# Antibody design against an ABM domain-containing protein

Target, an ABM domain-containing protein from Gammaproteobacteria: MICVIATIKAKTDQRQALLVCIQDNLSNVHAEVGCVEYQPMVDTESSLGAQELDEDAVVMVEKWETMSDLNAHSVAPHMLDYREKVKDIVESVSLKVLTTA

Starting antibody Fv, each chain numbered sequentially: VH: QVQLVQSGGEVKKPGASVKVSCKASGYDSDGAVTSWVRQAPGQGLEWMGWILAYLDLTNYEQKFQGRVTMTTDTSTGTAYMELRSLTSDDTAVYYCARVGSSSSSSSTGNAMAVWGQGTTVTVSS VL: DIQLTQSPDSLAVSLGERATINCKSSQSLLNPPYKKDALAWYQQKPGQPPKLLIYWASSRFSGVPDRFSGSGSGTDFTLTISSLQAEDVAVYYCQQSLELTLTFGGGTKVDIK

Folding the sequences together gives this model.
């Protein structure tokens, strides 16, 4: 089981456009071999004072059965198309690739 | 339209290494996947590996594993393929090709839509 | 690894006649998200790099004449040139991209009879 936390920072005022592109691609990703979870998430209000907020960020929460499945996802045709669609509205991407401790 | 321009042909001795460059004109995507394909004289096409520049992720054909290194320089839009421990069996034309289209119209199913002109590598004593 | 077998190895066809090239895969090439077969066809003329003709088994690439068509599904695929022209003399390759390790067919040389 491979967990991925991808923080995608949109350019100013572009987060909703980014979310549309991600949502349009969800069914393609969910049909991939080894996709266990693939969910876009945004900040929600909480009383936790340590919470970090970024109104321009979308956080992808992902789970893949194997590293080979994650690698195949990275070069899947719908992912190459998605990256082209969002290239001018994404400011940065950071990735954490994780397994159980 | 993206064009791929490769470095010039090379003559090498057995045991040497060769590093071929592949520069994209109008490089507008670091999400591109570059494949390297070779063709020995009178033979078919042989896939060697690909690199995804965005993640620096590589996948090499088993016969080249340990002898090949593929890299990118995203600041210049240049991909590199280095093949080490050359033998006469490595005499071939080496192509770079972009997997997928830089066009946003639709995915081409990881087909190689754009090809470099080829680089002839001759390995002789 | 997925193996591709092309037939015939060579083909001689009269100008204006139909040329048919087959590609057989060792396993299904169906891509689950796209529900299409991850099979491409390339044309290569002497001294030139390959050129993409067909992707997703049957989709013609931009600028490719409509005399070129791809068909088939699963494991059996066909490239058809409906009316062979002089400029179609080339070697044709099929290629699969379903797996991370890409593979080519052995090629089919097409000549004018």
């Amino acid at each position: 089981m491979i967990c991925v936390i991808a923080t995608i920072k949109a350019k100013t005022d572009q987060r909703q456009a980014l979310l549309v592109c991600i949502q349009d691609n969800l069914s393609n990703v969910h049909a991939e071999v080894g996709c266990v979870e693939y969910q876009p998430m945004v900040d929600t209000e909480s009383s936790l004072g340590a919470q970090e907020l970024d109104e321009d960020a979308v956080v992808m929460v992902e789970k893949w059965e194997t590293m080979s499945d994650l690698n195949a996802h990275s070069v899947a045709p719908h992912m190459l198309d998605y990256r082209e669609k969002v290239k001018d509205i994404v400011e940065s991407v950071s990735l954490k690739v994780l397994t159980t401790a | 339209q993206v064009q791929l321009v490769q470095s010039g042909g090379e003559v090498k001795k057995p045991g040497a290494s060769v590093k071929v460059s592949c520069k994209a004109s109008g490089y507008d995507s670091d999400g591109a996947v570059t494949s390297w394909v070779r063709q020995a004289p009178g033979q078919g096409l042989e896939w060697m590996g690909w690199i995804l520049a965005y993640l620096d992720l590589t996948n090499y054909e088993q016969k080249f594993q340990g002898r090949v290194t593929m890299t990118t320089d995203t600041s210049t839009g240049t991909a590199y393929m280095e093949l080490r421990s050359l033998t006469s069996d490595d005499t071939a034309v080496y192509y770079c090709a972009r997997v997928g289209s830089s066009s946003s119209s639709s995915s081409t199913g990881n087909a190689m839509a754009v090809w470099g002109q080829g680089t002839t590598v001759t390995v002789s004593s | 690894d997925i193996q591709l077998t092309q037939s015939p190895d060579s083909l001689a066809v009269s100008l204006g006649e139909r040329a048919t090239i087959n590609c057989k895969s060792s396993q299904s090439l169906l891509n689950p998200p796209y529900k299409k077969d991850a099979l491409a066809w390339y044309q290569q003329k002497p001294g030139q790099p390959p050129k993409l003709l067909i992707y997703w088994a049957s989709s013609r690439f931009s600028g490719v004449p409509d005399r070129f068509s791809g068909s088939g599904s699963g494991t059996d695929f066909t490239l058809t040139i409906s009316s062979l022209q002089a400029e179609d003399v080339a070697v044709y390759y099929c290629q699969q991209s379903l797996e991370l390790t890409l593979t080519f067919g052995g090629g089919t040389k097409v000549d004018i009879k």

All structures and binding effects here are predicted by computation, not measured.

## The light loops and heavy CDR1

Round 1. What do heavy G31S and light L100I do? Gly31 grazes target Leu80 and Arg83, while Leu100 packs against target Asn71 and Ala72.

Result: The pair is predicted to be neutral, so the starting design remains the template, the best design so far. Ser31 rests against Arg83 and Ile100 keeps leucine's partners, while heavy Ser107 loses target Pro77.

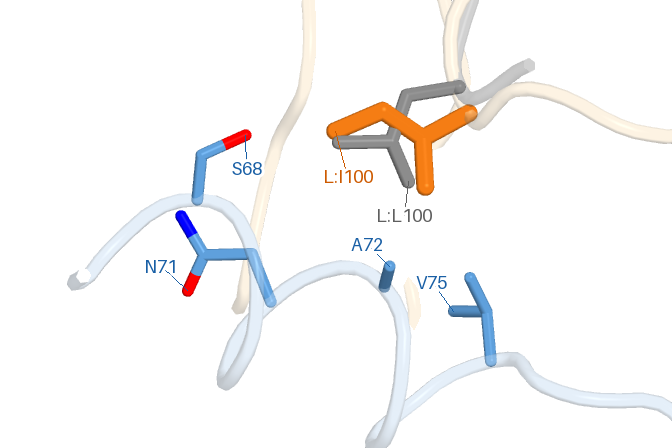
Light L100I near target Asn71 and Ala72, with the old side chain gray, the new one orange and target residues blue. Here and below, any dashes link polar atoms that lie close in one sampled model; the text follows the consensus of the predictions, so the two can differ.

Round 2. What follows from heavy L57F with light L100R? Both leucines touch target Asn71, and Leu100 also meets Ala72.

Result: The modelled interface deteriorates sharply, and the template stays. No reliable binding pose emerges. Two bulkier side chains, one charged, may crowd this patch.

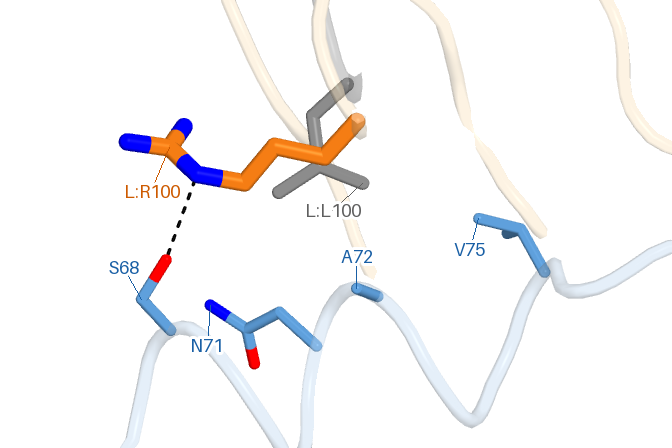
Light L100R near target Asn71 and Ala72.

Round 3. How do heavy D28S and light L102Y fare? Asp28 brushes target Lys87, and Leu102 has no lasting target contact.

Result: The modelled interface improves, and both replacements enter the template. Neither new residue holds onto the target, and heavy Ser107 loses target Pro77, so contacts do not explain the gain.

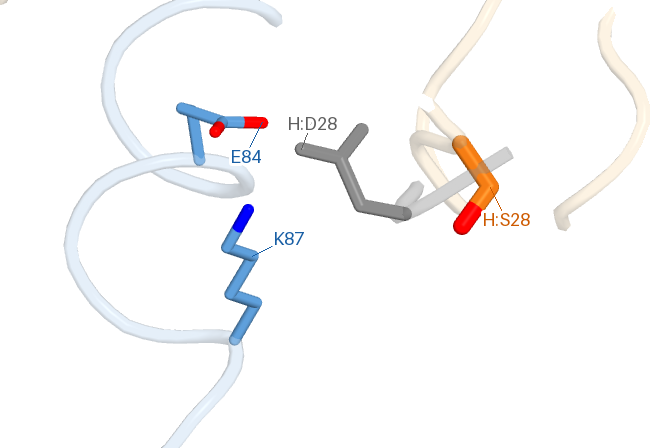
Heavy D28S near target Glu84 and Lys87.

Round 4. What does light P33V do alone? Pro33 lies against target Ala31, Glu32 and His78.

Result: This replacement is predicted to be beneficial and is kept. Val33 packs against target Asn28, Ala31 and Glu32, and light Tyr34 gains a hydrogen bond to His78. Removing proline's ring may let the loop settle more favorably.

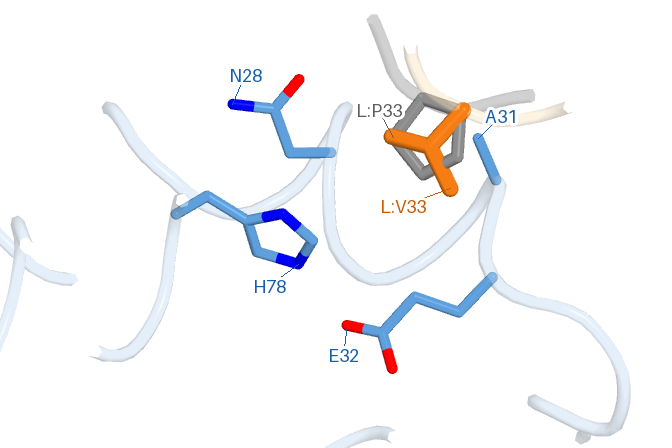
Light P33V with target Asn28, Ala31, Glu32 and His78.

## The heavy loops and light position 100

Round 5. What happens with heavy G31T, V99T and S101T? Gly31 and Val99 skim target Leu80, Gly31 also skims Arg83, and Ser101 has no stable target contact.

Result: The modelled interface improves, and all three join the template. Thr31 packs against Arg83 and hydrogen-bonds to target Glu84, Thr99 packs against Leu80, and Thr101 makes no lasting contact. Threonine offers both a methyl for packing and a hydroxyl for bonding, which plausibly helps, though no single replacement can be credited.

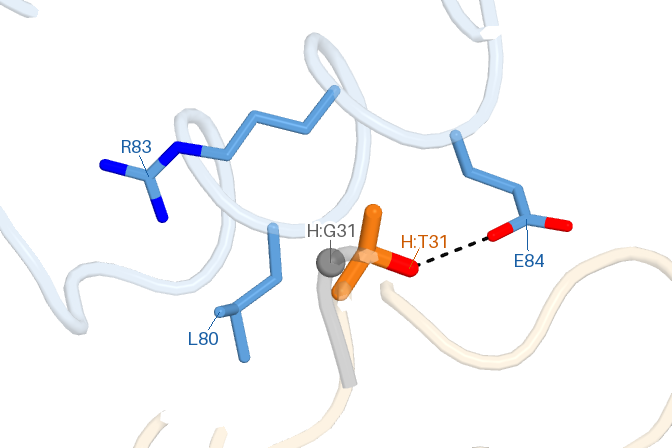
Heavy G31T with target Leu80, Arg83 and Glu84.

Round 6. How does the interface respond to heavy V33T and Y54W? Val33 sits against target Val75 and Leu80, and Tyr54 against target Arg83.

Result: The pair is predicted to be strongly deleterious and is dropped. Thr33 keeps Val75 but loses Leu80, while Trp54 touches Arg83 and target Lys87. A hydroxyl may suit the nonpolar patch poorly, or the larger ring may fit badly.

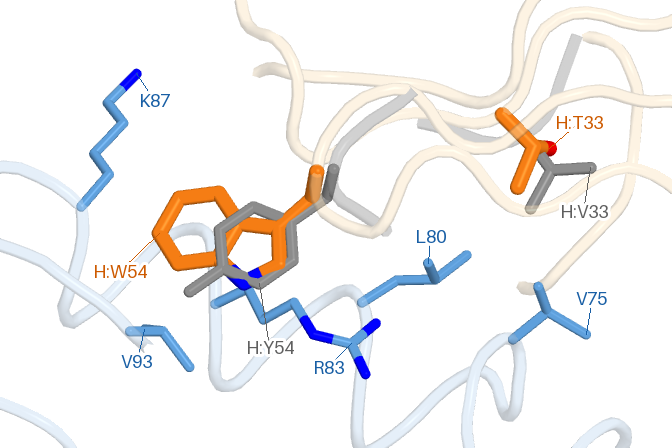
Heavy V33T and Y54W with target Val75, Leu80, Arg83 and Lys87.

Round 7. What comes of heavy A113D and light L100V? Ala113 makes no regular target contact, whereas Leu100 spans target Asn71 and Ala72.

Result: The modelled interface deteriorates, leaving the template unchanged. Val100 reaches only Ala72, and Asp113 finds no target partner. Heavy Leu57 also loses Asn71, and heavy Ser29 its hydrogen bond to target Glu84. Valine may be too short, or the new charge may disturb heavy CDR3.

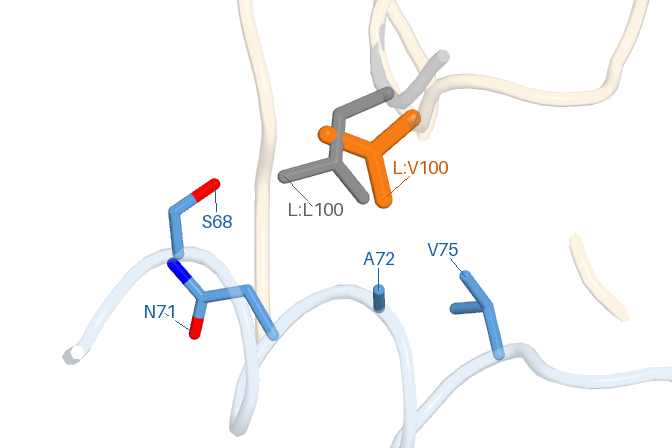
Light L100V near target Asn71 and Ala72.

Round 8. What do heavy T31V, S106G and N110S do together? Thr31 touches target Arg83 and bonds to Glu84, and Ser106 grazes target Asp81. Asn110 hydrogen-bonds to the backbone of target Val75 and packs against Pro77.

Result: A large deterioration is predicted, and none is kept. Val31 touches Arg83 and Glu84 without the bond, Gly106 loses contact, and Ser110 merely brushes its partners. Heavy Leu52 loses target Ser74, and light Tyr34 its bond to the target His78 backbone. The lost hydrogen bonds probably outweigh new ones from heavy Ser107 and light Tyr34 to Asp81.

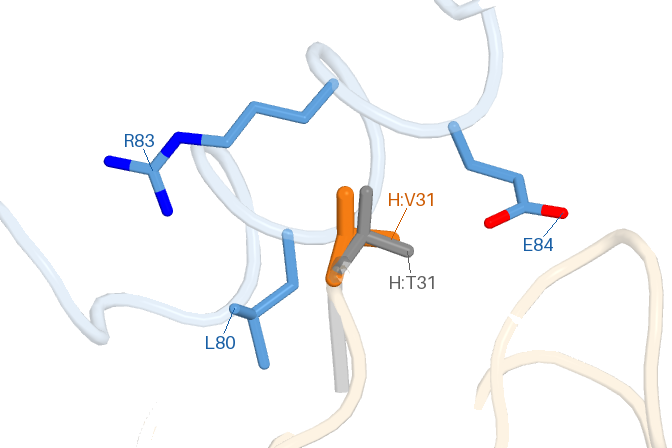
Heavy T31V with target Leu80, Arg83 and Glu84.

Round 9. What about heavy S29T and T31I with light L100I? Ser29 and Thr31 both hydrogen-bond to target Glu84, Thr31 also touches Arg83, and Leu100 meets target Asn71 and Ala72.

Result: The combination is predicted to be deleterious and is set aside. Ile100 keeps both partners, but Thr29 loses contact and Ile31 only packs against Arg83 and Glu84. Leaving the Glu84 carboxylate without either hydroxyl partner is the likely cost.

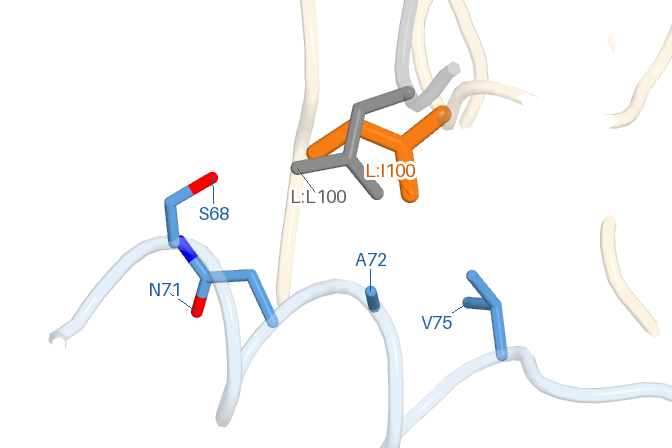
Light L100I near target Asn71 and Ala72.

## Heavy CDR2 and the surrounding loops

Round 10. How do heavy L52G, heavy L55F and light Y34V fare? Leu52 covers target Ser74 and Val75, while Leu55 grazes target Ser74, Arg83 and Leu95. Tyr34 packs against target Pro77 and His78 and hydrogen-bonds to the latter, including its backbone.

Result: The modelled interface deteriorates, so the template stands. Gly52 loses contact and Val34 hardly reaches Pro77. Phe55 packs against Leu95 and heavy Ser107 bonds to target Asp81, but this apparently cannot offset removing two well-placed side chains.

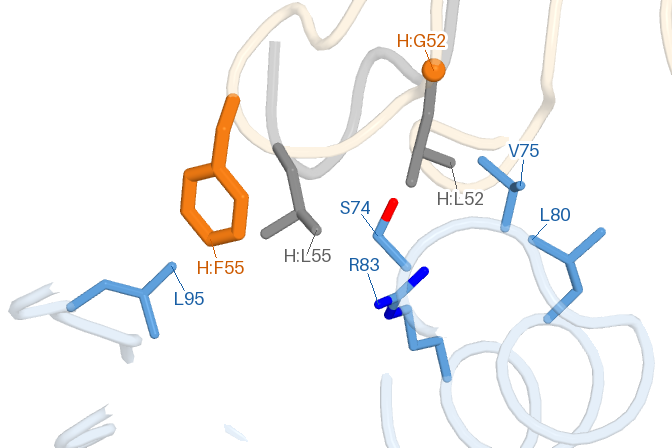
Heavy L52G and L55F with target Ser74, Val75 and Leu95.

Round 11. What follows from heavy L52Q, Y54N and S106E? Leu52 rests on target Ser74 and Val75, Tyr54 rests on Arg83, and Ser106 brushes Asp81.

Result: These replacements are predicted to be deleterious and are discarded. Gln52 retains only Val75, while Asn54 and Glu106 have no steady partners. Heavy Ser103 gains a hydrogen bond to target Glu84, as do heavy Ser107 and light Tyr34 to Asp81, yet the lost packing seems to matter more.

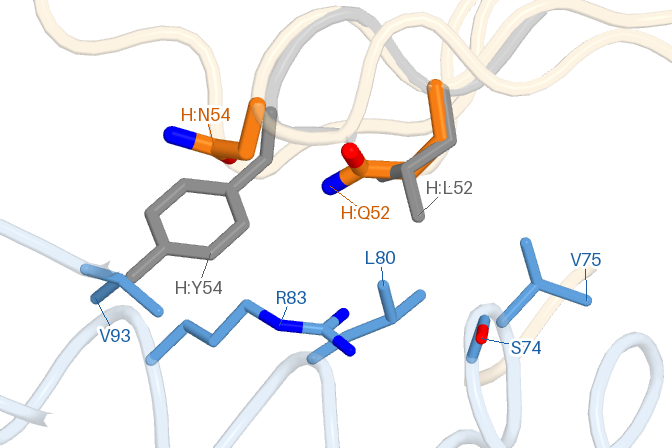
Heavy L52Q and Y54N with target Ser74, Val75 and Arg83.

Round 12. What do heavy Y54F and S106N change? Tyr54 lies against target Arg83, and Ser106 skims target Asp81.

Result: The prediction is neutral, and the template is retained. Phe54 still packs against Arg83, while Asn106 makes no lasting contact. The ring, a good partner for arginine's flat charged group, appears more important than tyrosine's hydroxyl.

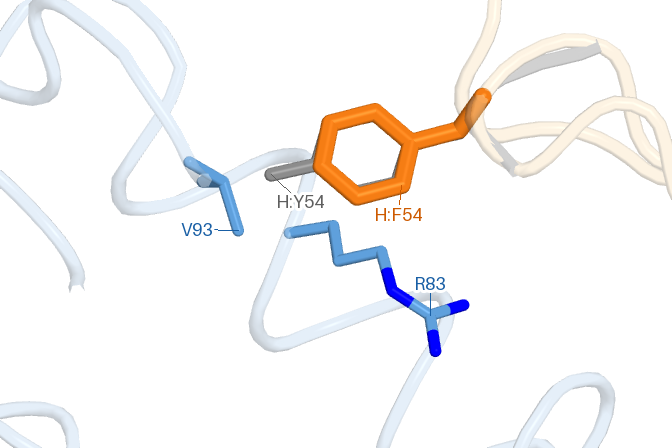
Heavy Y54F with target Arg83 and Val93.

Round 13. What does heavy G109N do alone? Gly109, in CDR3, lightly touches target Pro77.

Result: The modelled interface deteriorates markedly, and glycine stays. Asn109 likewise only grazes Pro77, and heavy Thr108 gains packing against target Asp81. Contacts do not explain the decline; the loop may need glycine's small size or backbone freedom.

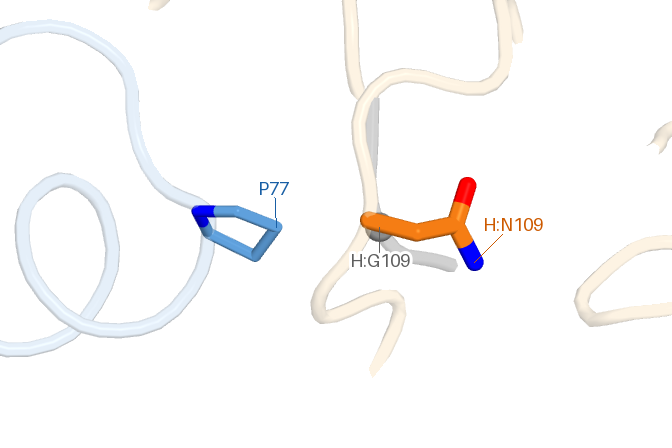
Heavy G109N beside target Pro77.

Round 14. How do heavy Y54R and light L100M play out? Tyr54 packs against target Arg83, and Leu100 against target Asn71 and Ala72.

Result: The pair is predicted to be strongly deleterious and is not adopted. Met100 keeps both partners, but Arg54 only brushes target Arg83, Val90 and Val93, and light Val33 loses target Glu32. Trading a ring for a positive charge beside Arg83 plausibly hurts, though methionine may contribute.

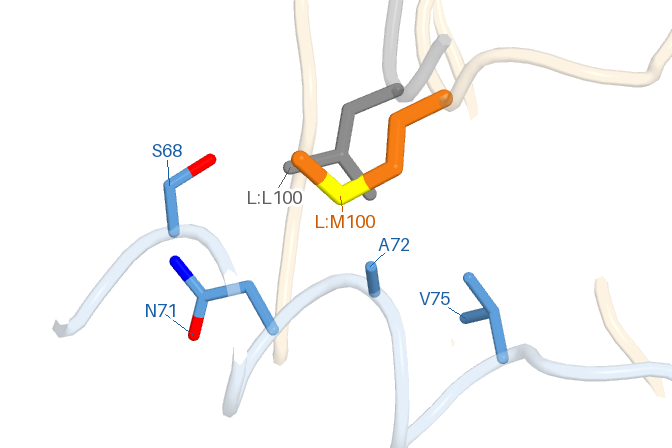
Light L100M near target Asn71 and Ala72.

Round 15. What is the effect of light P32I? Pro32 makes glancing contact with target Val33.

Result: The replacement is predicted to be neutral, and the template is unchanged. Ile32 grazes target Ala31 instead, and light Val33 loses target Glu32. This position seems peripheral.

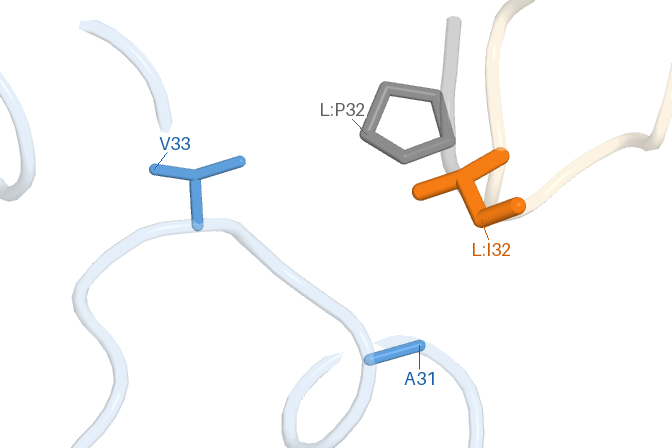
Light P32I near target Ala31 and Val33.

## What this target wants

The best design is the template from round 5, carrying heavy D28S, G31T, V99T and S101T with light P33V and L102Y. Its interface is confidently modelled and predicted to be greatly improved over the start.

Final sequence: VH: QVQLVQSGGEVKKPGASVKVSCKASGYSSDTAVTSWVRQAPGQGLEWMGWILAYLDLTNYEQKFQGRVTMTTDTSTGTAYMELRSLTSDDTAVYYCARTGTSSSSSSTGNAMAVWGQGTTVTVSS VL: DIQLTQSPDSLAVSLGERATINCKSSQSLLNPVYKKDALAWYQQKPGQPPKLLIYWASSRFSGVPDRFSGSGSGTDFTLTISSLQAEDVAVYYCQQSLELTYTFGGGTKVDIK

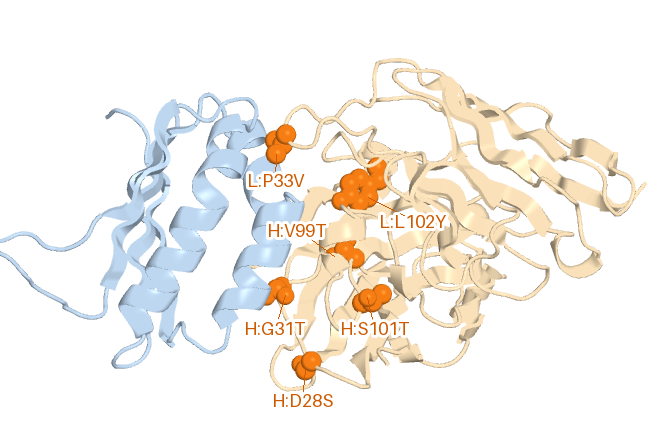
The final complex, with the target pale blue, the binder pale orange and side chains that differ from the start as orange spheres.

The predictions favor nonpolar cover for target Val75 from heavy Val33, Trp50 and Leu52, with heavy Val33 and Thr99 against Leu80. Target Glu84 suits the small hydroxyl-bearing heavy Ser29 and Thr31, and Arg83 suits tyrosine or phenylalanine at heavy 54.

Around target Pro77, they favor heavy Asn110 bonding to the Val75 backbone, light Trp56 packing alongside, and light Tyr34 bonding to His78. Light Val33 fits by target Asn28, Ala31 and Glu32. Leucines at heavy 57 and light 100 cover the Asn71 and Ala72 patch, with isoleucine apparently tolerated at light 100.

The clearest thing to avoid is asparagine in place of heavy Gly109. Evidence from combined replacements also argues against purely nonpolar side chains at heavy 31, a polar one at heavy 33, shrinking light 34 or heavy 110, removing the leucine at heavy 52, crowding target Asn71, and placing arginine, asparagine or tryptophan at heavy 54.